User: The target is a sensor histidine kinase from Bacillota, possibly just one domain of it: MVDELRHLSKYDSERTKLELANIRLDELLESIIYNYQVQAFEKNIEIHSQIEPVIALVDEKKFSQVLINLLSNAIKYTNVGGVITVMCHSDEQHIYIKVVDNGIGIPEVDLKHIFERFYRVDKSRSKETGGIGVGLTIAKSIVEAHGGLLSVKSEVGIGSEFMIQLKII

The starting minibinder is: QSRRDEVEEEFRERANQLLEQALRVFLRQAEENPADFEAAFRRFVKLVPYLTENEERLLELELERLDQ

Structure prediction before any mutation:
């Protein structure tokens, strides 16, 4: 919590200043997945990847934080023995990154609020889960600073899909 | 060459730390639930080559970035 609040304060003061570079998103995604393999292993979670070679104009450090927030949330909320799938592909106009889990899912009533600062889906379990809202708020702000869109599809008992959409420049 | 040496050491250290963590997780799981030892071992045996082979691939890609 404290570290997330410190991160939000710093991001608010720097949100209009991105250090953009052409980054191989496939390599970035694979490196982040690699770093989380032992945490997934501990929960008997399989991380599957369907990642095409893609280059995007992004701030690597800030965009890494987005990907880390999405993947770490997926690991936290996927049941023991579950599956996470990370996808990356592009068409002529957009780059798509998806993080899909078969975890607990997000109730429809909460979907419109999950990106709000300090929003919590399950208030009775806030300390155990570490809260969802701060990490997702940061991720959404960074994606929007890049001119992109972060969206979610979810169904309780089935799982969640978080999708990043970036324009190809 | 010194920058390439630094990157190689960083990747080696990352892989070694992850391998050590994986071993500790496996040993804890085997101790806590001996009846599941074979299943836990099979998962661990698959994880070890993943960590080593992918470290080498990721290192090669990063070294190519430095040459640009």
């Amino acid at each position: 919590m404290v570290d997330e609040l410190r991160h939000l304060s710093k991001y608010d003061s720097e949100r209009t200043k991105l250090e953009l570079a052409n980054i191989r998103l496939d390599e970035l995604l694979e490196s982040i997945i690699y770093n989380y393999q032992v945490q997934a292993f501990e929960k008997n979670i399989e991380i599957h990847s369907q990642i095409e070679p893609v280059i995007a104009l992004v701030d690597e450090k800030k965009f890494s934080q987005v990907l880390i927030n999405l993947l770490s949330n997926a690991i936290k909320y996927t049941n023991v023995g579950g599956v996470i799938t990370v996808m990356c592909h592009s068409d002529e106009q957009h780059i798509y990154i998806k993080v899909v889990d078969n975890g607990i899912g997000i109730p429809e009533v909460d979907l419109k609020h999950i990106f709000e600062r300090f929003y919590r889906v399950d208030k009775s379990r806030s300390k155990e889960t570490g809260g969802i809202g701060v990490g997702l708020t940061i991720a959404k702000s960074i994606v929007e600073a890049h001119g992109g869109l972060l969206s979610v599809k979810s169904e309780v008992g089935i799982g969640s899909e978080f999708m990043i959409q970036l324009k190809i420049i | 060459q010194s920058r390439r040496d630094e990157v190689e050491e960083e990747f080696r250290e990352r892989a070694n730390q992850l391998l050590e963590q994986a071993l500790r997780v496996f040993l804890r799981q085997a101790e806590e639930n001996p009846a599941d030892f074979e299943a836990a071992f099979r998962r661990f045996v698959k994880l070890v080559p993943y960590l080593t082979e992918n470290e080498e691939r990721l290192l090669e890609l990063e070294l190519e970035r430095l040459d640009q």

What is the site like?

Reply: It is a mostly helical surface, where target Tyr34, Val38 and Phe41 offer hydrophobic packing among the polar Glu27, Asn35, Gln37, Glu42 and Asn44. All structures and effects on binding here are computed, not measured, and reflect how a prediction model judges the interface.

User: What happens to binding if we go with F26L+Q68Y in the binder?

Reply: Phe26 is in helix 1 and Gln68 at the chain's end, and their contacts are unknown because the starting binder has no reliable placement. Predicted binding gets weaker. The variant cannot be placed either, so contacts offer no explanation. The start remains the parent sequence, the best design so far.

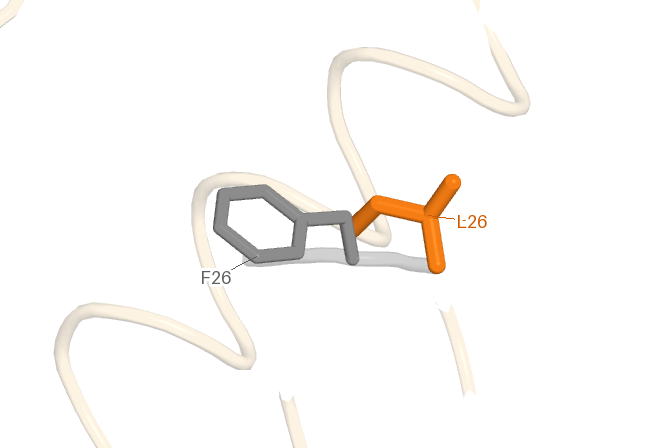
F26L is shown with the old binder laid onto the new pose, the old side chain gray and the new orange; target residues, blue in close-ups, are too distant to appear. In every panel, a dashed line is a polar contact in that particular model; the text follows the consensus of the predictions, so the two can differ.

User: What does R43I do to binding?

Reply: Arg43, in helix 2, has no assignable partner. The edit is predicted to weaken binding and is dropped. It trades a charge for a branched hydrocarbon, but the pose stays uncertain, and so does the cause.

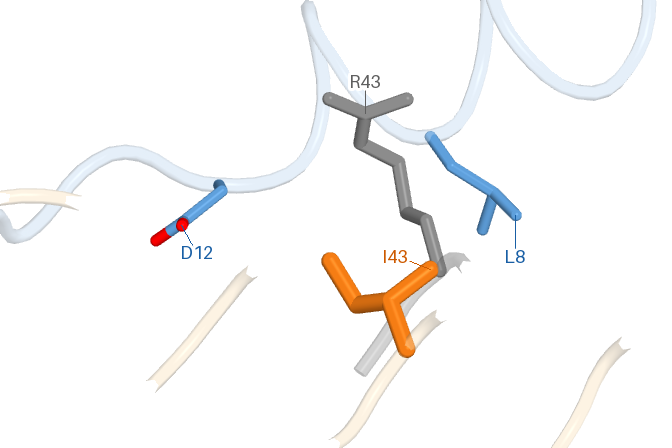
R43I is shown near target Leu8 and Asp12, with the old binder laid onto the new pose.

User: Would you expect V25I+N54M to help this binder engage the target?

Reply: Neither Val25 in helix 1 nor Asn54 in helix 2 has known contacts. Yes, the pair should help. A definite pose emerges, with Ile25 against target Phe41 and Glu42, and Met54 against target Tyr34. Larger nonpolar side chains plausibly anchor the binder at both aromatic rings, though neither edit can be credited alone. Both enter the parent sequence.

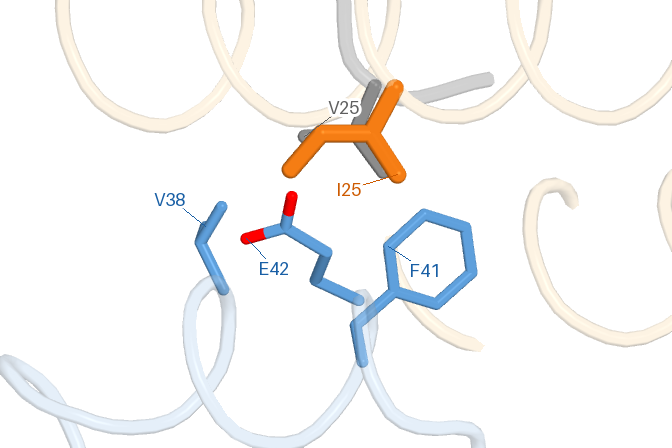
V25I is shown with target Val38, Phe41 and Glu42.

User: Is L61I predicted to improve on the parent sequence?

Reply: Leu61, in helix 2, rests against target Glu27. No, the two are predicted to be roughly equal. Isoleucine, the same size but differently branched, meets the same residue, and Leu61 stays.

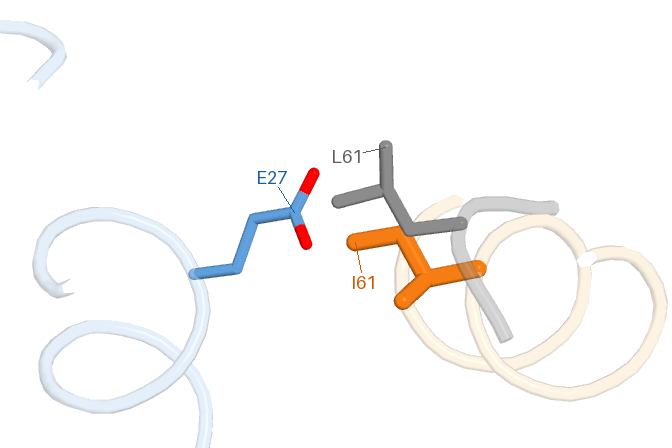
L61I is shown with target Glu27.

User: What happens to binding with L18F+L47H?

Reply: Leu18 in helix 1 touches target Tyr34 and Val38, while Leu47 in helix 2 touches target Phe41. Predicted binding gets much weaker. The binder no longer has a dependable pose. Two hydrophobic contacts change together, so this trial cannot apportion the blame, and neither edit is kept.

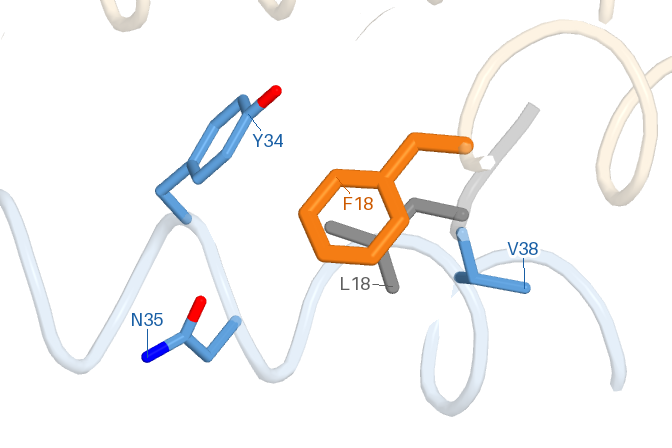
L18F is shown with target Tyr34, Asn35 and Val38.

User: What does E55N do to binding?

Reply: Glu55, in helix 2, lies against target Tyr34 and hydrogen bonds to it. The edit greatly strengthens predicted binding. Asn55 keeps the packing without the hydrogen bond, so the contacts do not explain the gain. Removing a negative charge near a glutamate-rich surface may help. E55N joins the parent sequence.

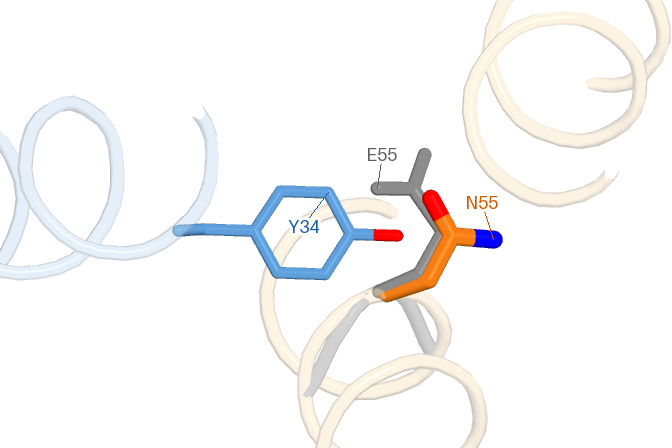
E55N is shown with target Tyr34.

User: Would you expect L47H alone to help engagement?

Reply: Leu47 sits against target Phe41. No, the edit should hinder engagement severely. The binder loses its clear placement, perhaps because a polar imidazole substitutes poorly for leucine's hydrocarbon against that ring. Leu47 stays.

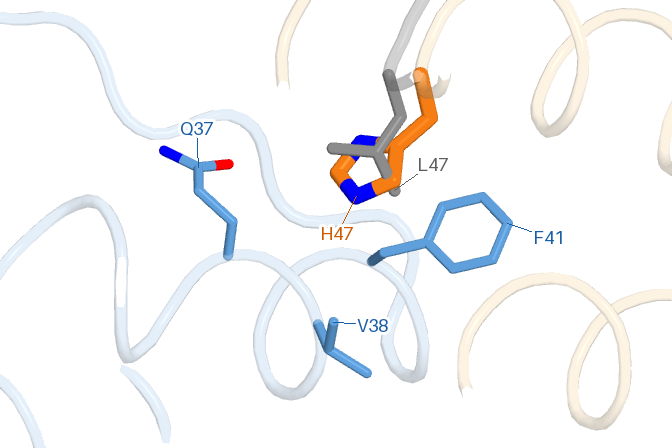
L47H is shown with target Gln37, Val38 and Phe41.

User: Is L47Y predicted to be an improvement?

Reply: This replaces the same leucine on target Phe41. No, it is a large predicted step backward. Again no trustworthy pose forms. Tyrosine could in principle stack with phenylalanine, but its bulk or hydroxyl may not fit here. The parent sequence stands.

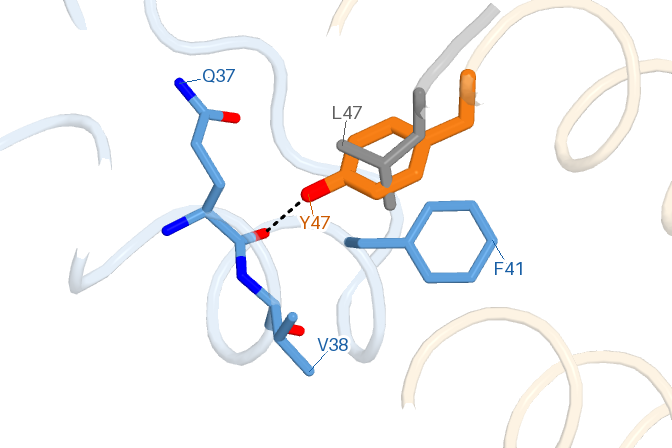
L47Y is shown with target Gln37, Val38 and Phe41.

User: What happens if we go with I25L+R43N?

Reply: Ile25 contacts target Phe41 and Glu42; Arg43 lies along target Phe41 and Asn44, hydrogen bonding to the latter. Modelled binding gets far weaker, and the pose becomes uncertain. Shifted branching at 25 and shorter reach at 43 could each loosen the packing around target Phe41, but their effects are not separated. Both are discarded.

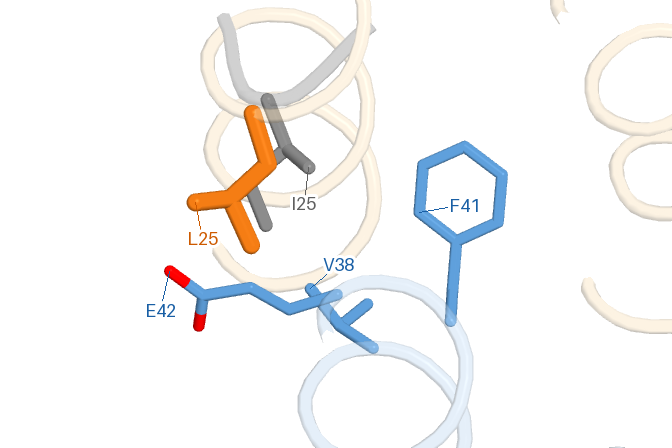
I25L is shown with target Val38, Phe41 and Glu42, the variant laid onto the earlier design's pose.

User: What does F44M do to binding?

Reply: Phe44, in helix 2, also meets target Phe41. Predicted binding holds steady. Methionine keeps that contact, suggesting that nonpolar surface matters more here than a ring. Phe44 is retained.

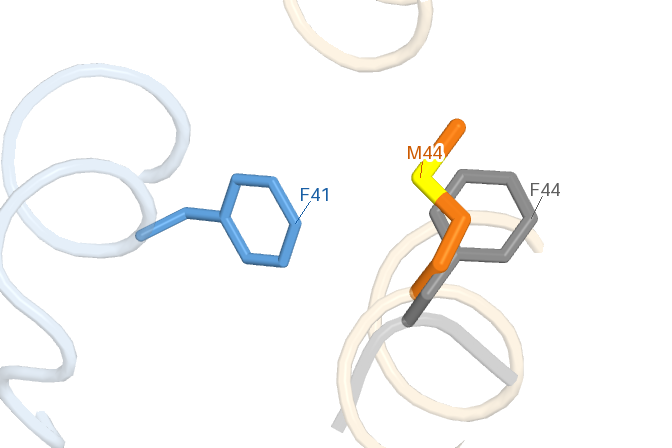
F44M is shown with target Phe41.

User: Would you expect L61I to help, now that the parent sequence carries Asn55?

Reply: Leu61 still rests on target Glu27. Yes, this time it should help. Ile61 keeps that contact, while binder Arg57 and Arg65 gain salt bridges to target Glu30 and Glu27, respectively. Target Tyr34 gains a hydrogen bond from binder Asn55 and loses one to the backbone of binder Leu51. Helix 2 may settle differently, and the earlier neutral result suggests that the benefit depends on context. L61I is carried forward.

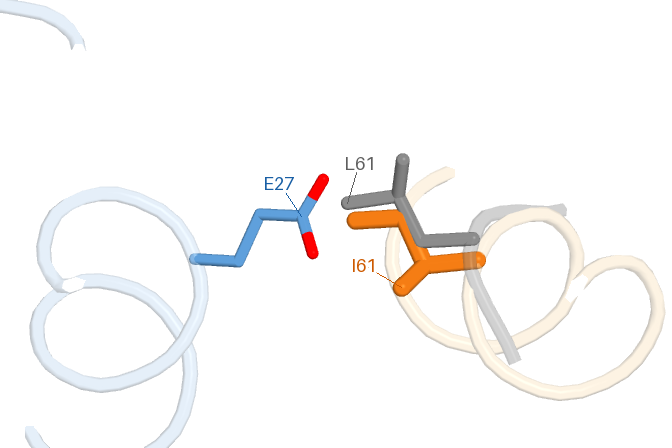
L61I is shown beside target Glu27.

User: Is L47H predicted to improve on this parent sequence?

Reply: Leu47 still covers target Phe41. No, the prediction is a large step backward. His47 touches target Gln37 and Phe41, but binder Arg43 comes off that ring, and target Tyr34 loses its packing with binder Tyr50 and its hydrogen bond to binder Asn55. Despite some new contacts elsewhere, histidine seems to unsettle its neighbours, and it is dropped.

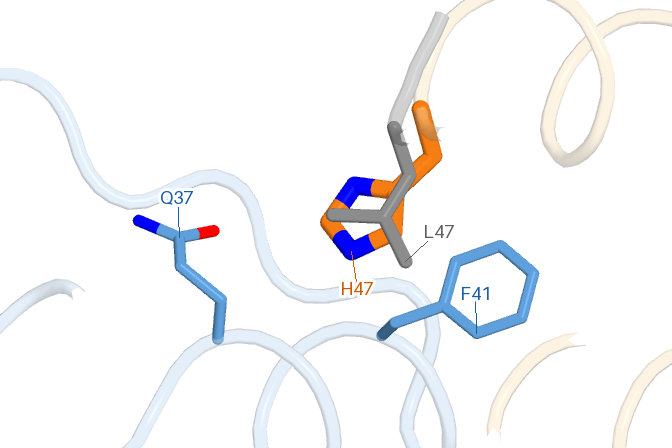
L47H is shown with target Gln37 and Phe41.

User: What happens to binding with R24A?

Reply: Arg24, in helix 1, has no lasting contact with the target. Predicted binding is roughly unchanged. Alanine makes none either, so this position probably lies outside the interface. Arg24 stays.

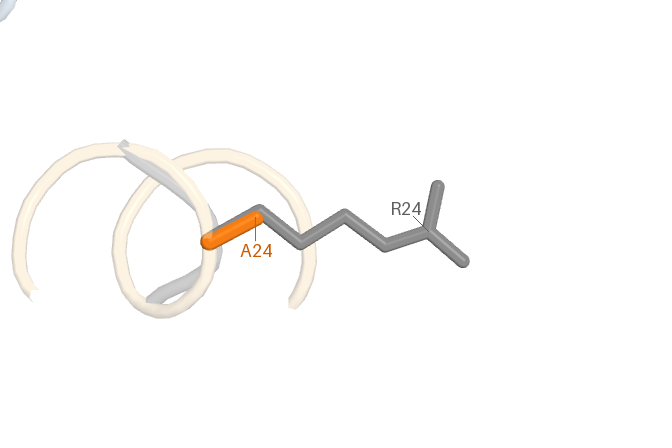
R24A is shown with no target residue near enough to draw.

User: What does Q29H do to binding?

Reply: Gln29, in helix 1, hydrogen bonds to the backbone of target Glu42. The edit weakens predicted binding. His29 finds no stable partner, probably because its stiffer ring cannot put a donor where glutamine's flexible amide does. Gln29 is kept.

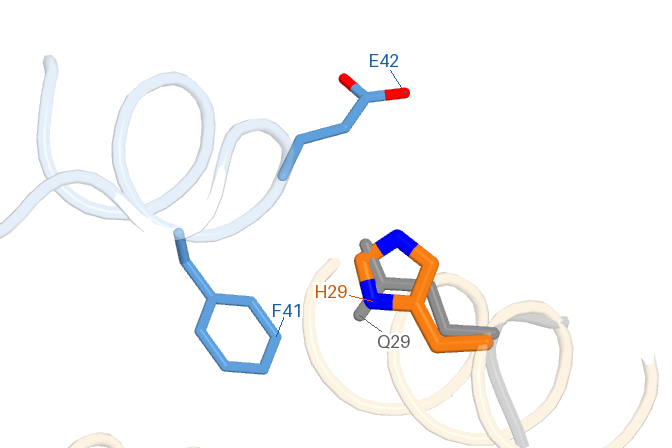
Q29H is shown with target Phe41 and Glu42.

User: Would you expect F44Y+L47K to help engagement?

Reply: Phe44 and Leu47 both press on target Phe41. No, the pair should hinder engagement greatly. Both replacements still reach that ring, and Lys47 hydrogen bonds to target Gln37. Some packing appears elsewhere, but binder Tyr50 loses its hydrogen bond to target Gln37 and its contact with target Tyr34, while binder Arg43 leaves target Phe41. A charge in this hydrophobic cluster is the likelier culprit, given the other results at 47, though Tyr44 is untested alone. Neither is kept.

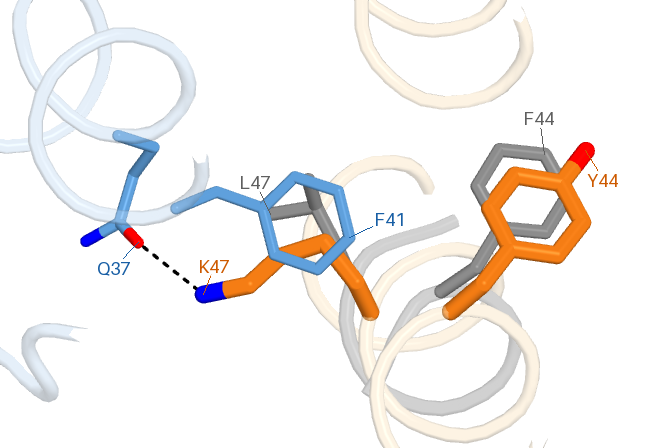
F44Y+L47K is shown with target Gln37 and Phe41.

User: Is R12A+L18F predicted to improve on the parent sequence?

Reply: In helix 1, Arg12 has no persistent target contact, and Leu18 touches target Tyr34 and Val38. Yes, it is a predicted improvement. Ala12 makes no steady contact, while Phe18 keeps both partners and adds target Asn35. Binder Arg14 now meets target Tyr34, and binder Leu51 reaches target Val38 and regains its backbone hydrogen bond, although binder Asn55 loses its hydrogen bond and Arg57 its salt bridge.

The broader ring plausibly fills this patch better, but neither edit is isolated. The result also suggests that histidine drives the loss with L18F+L47H. Both R12A and L18F enter the parent sequence.

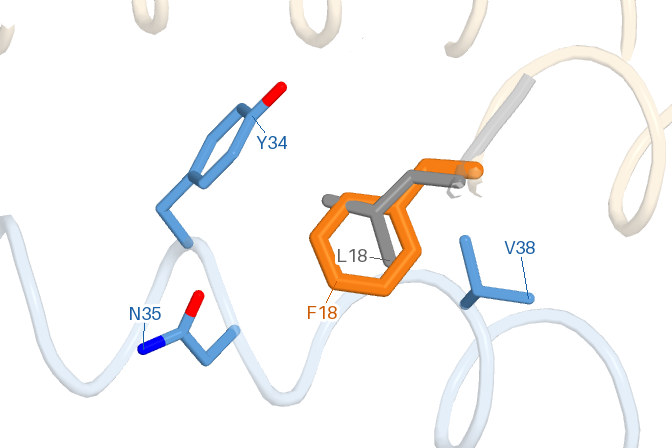
L18F is shown beside target Tyr34, Asn35 and Val38.

User: What happens if we go with A15L+L47H?

Reply: Ala15, in helix 1, only grazes target Tyr34, and Leu47 lies on target Phe41. Predicted binding gets weaker. Leu15 still just brushes the tyrosine, and His47 touches target Gln37 and Phe41. Binder Leu51 and Met54 gain packing, but Arg43 and Tyr50 again lose their aromatic partners, and Leu51 its backbone hydrogen bond. The recurring pattern points to histidine, without settling what Leu15 contributes. Both edits are dropped.

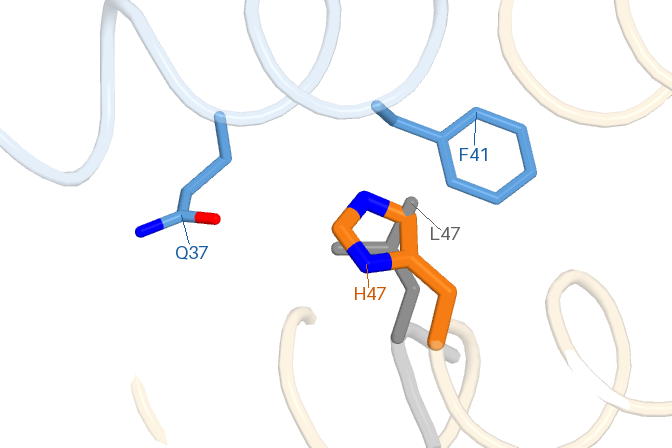
L47H is shown beside target Gln37 and Phe41.

User: Which design comes out best, and what does this target want from a binder?

Reply: The best carries R12A+L18F+V25I+N54M+E55N+L61I: QSRRDEVEEEFAERANQFLEQALRIFLRQAEENPADFEAAFRRFVKLVPYLTEMNERLLEIELERLDQ

Its interface is confidently modelled, and its predicted binding is far better than the start's.

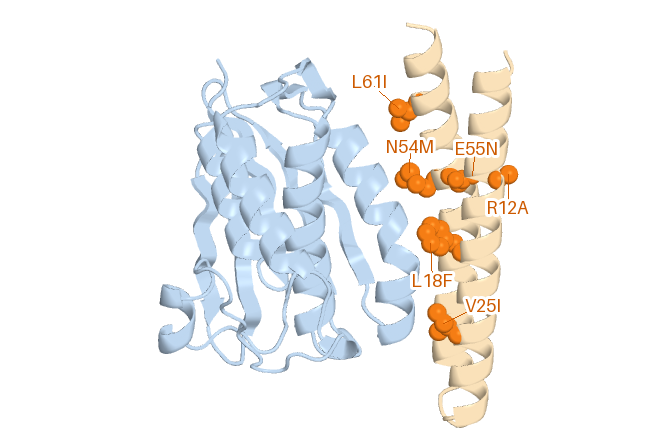
The whole final complex is shown with the target pale blue, the binder pale orange and side chains that differ from the start as orange spheres.

The predictions favor two helices that cover the target's Phe41 and Tyr34 with mostly nonpolar side chains. Binder Ala22, Ile25, Arg43, Phe44 and Leu47 surround Phe41. Leucine is strongly preferred at 47, whereas 44 accepts methionine too. Around Tyr34 lie binder Arg14, Phe18, Tyr50, Leu51, Met54, Asn55 and Leu58. Large hydrophobic residues at 18 and 54 are favored, each as part of a paired edit, and neutral asparagine at 55 does far better than glutamate.

At the edges, the favored design has Gln29 hydrogen bonding to the backbone of target Glu42, Arg43 to target Asn44, and Arg28 and Arg65 pairing with target Glu42 and Glu60, respectively. Isoleucine at 61, against target Glu27, helps only in the trial with Asn55 present.

The predictions argue against histidine or tyrosine at 47, probably lysine there too, histidine at 29, and the I25L+R43N combination. An added contact appears to be worth little when it costs neighbouring residues their hold on the two aromatic rings.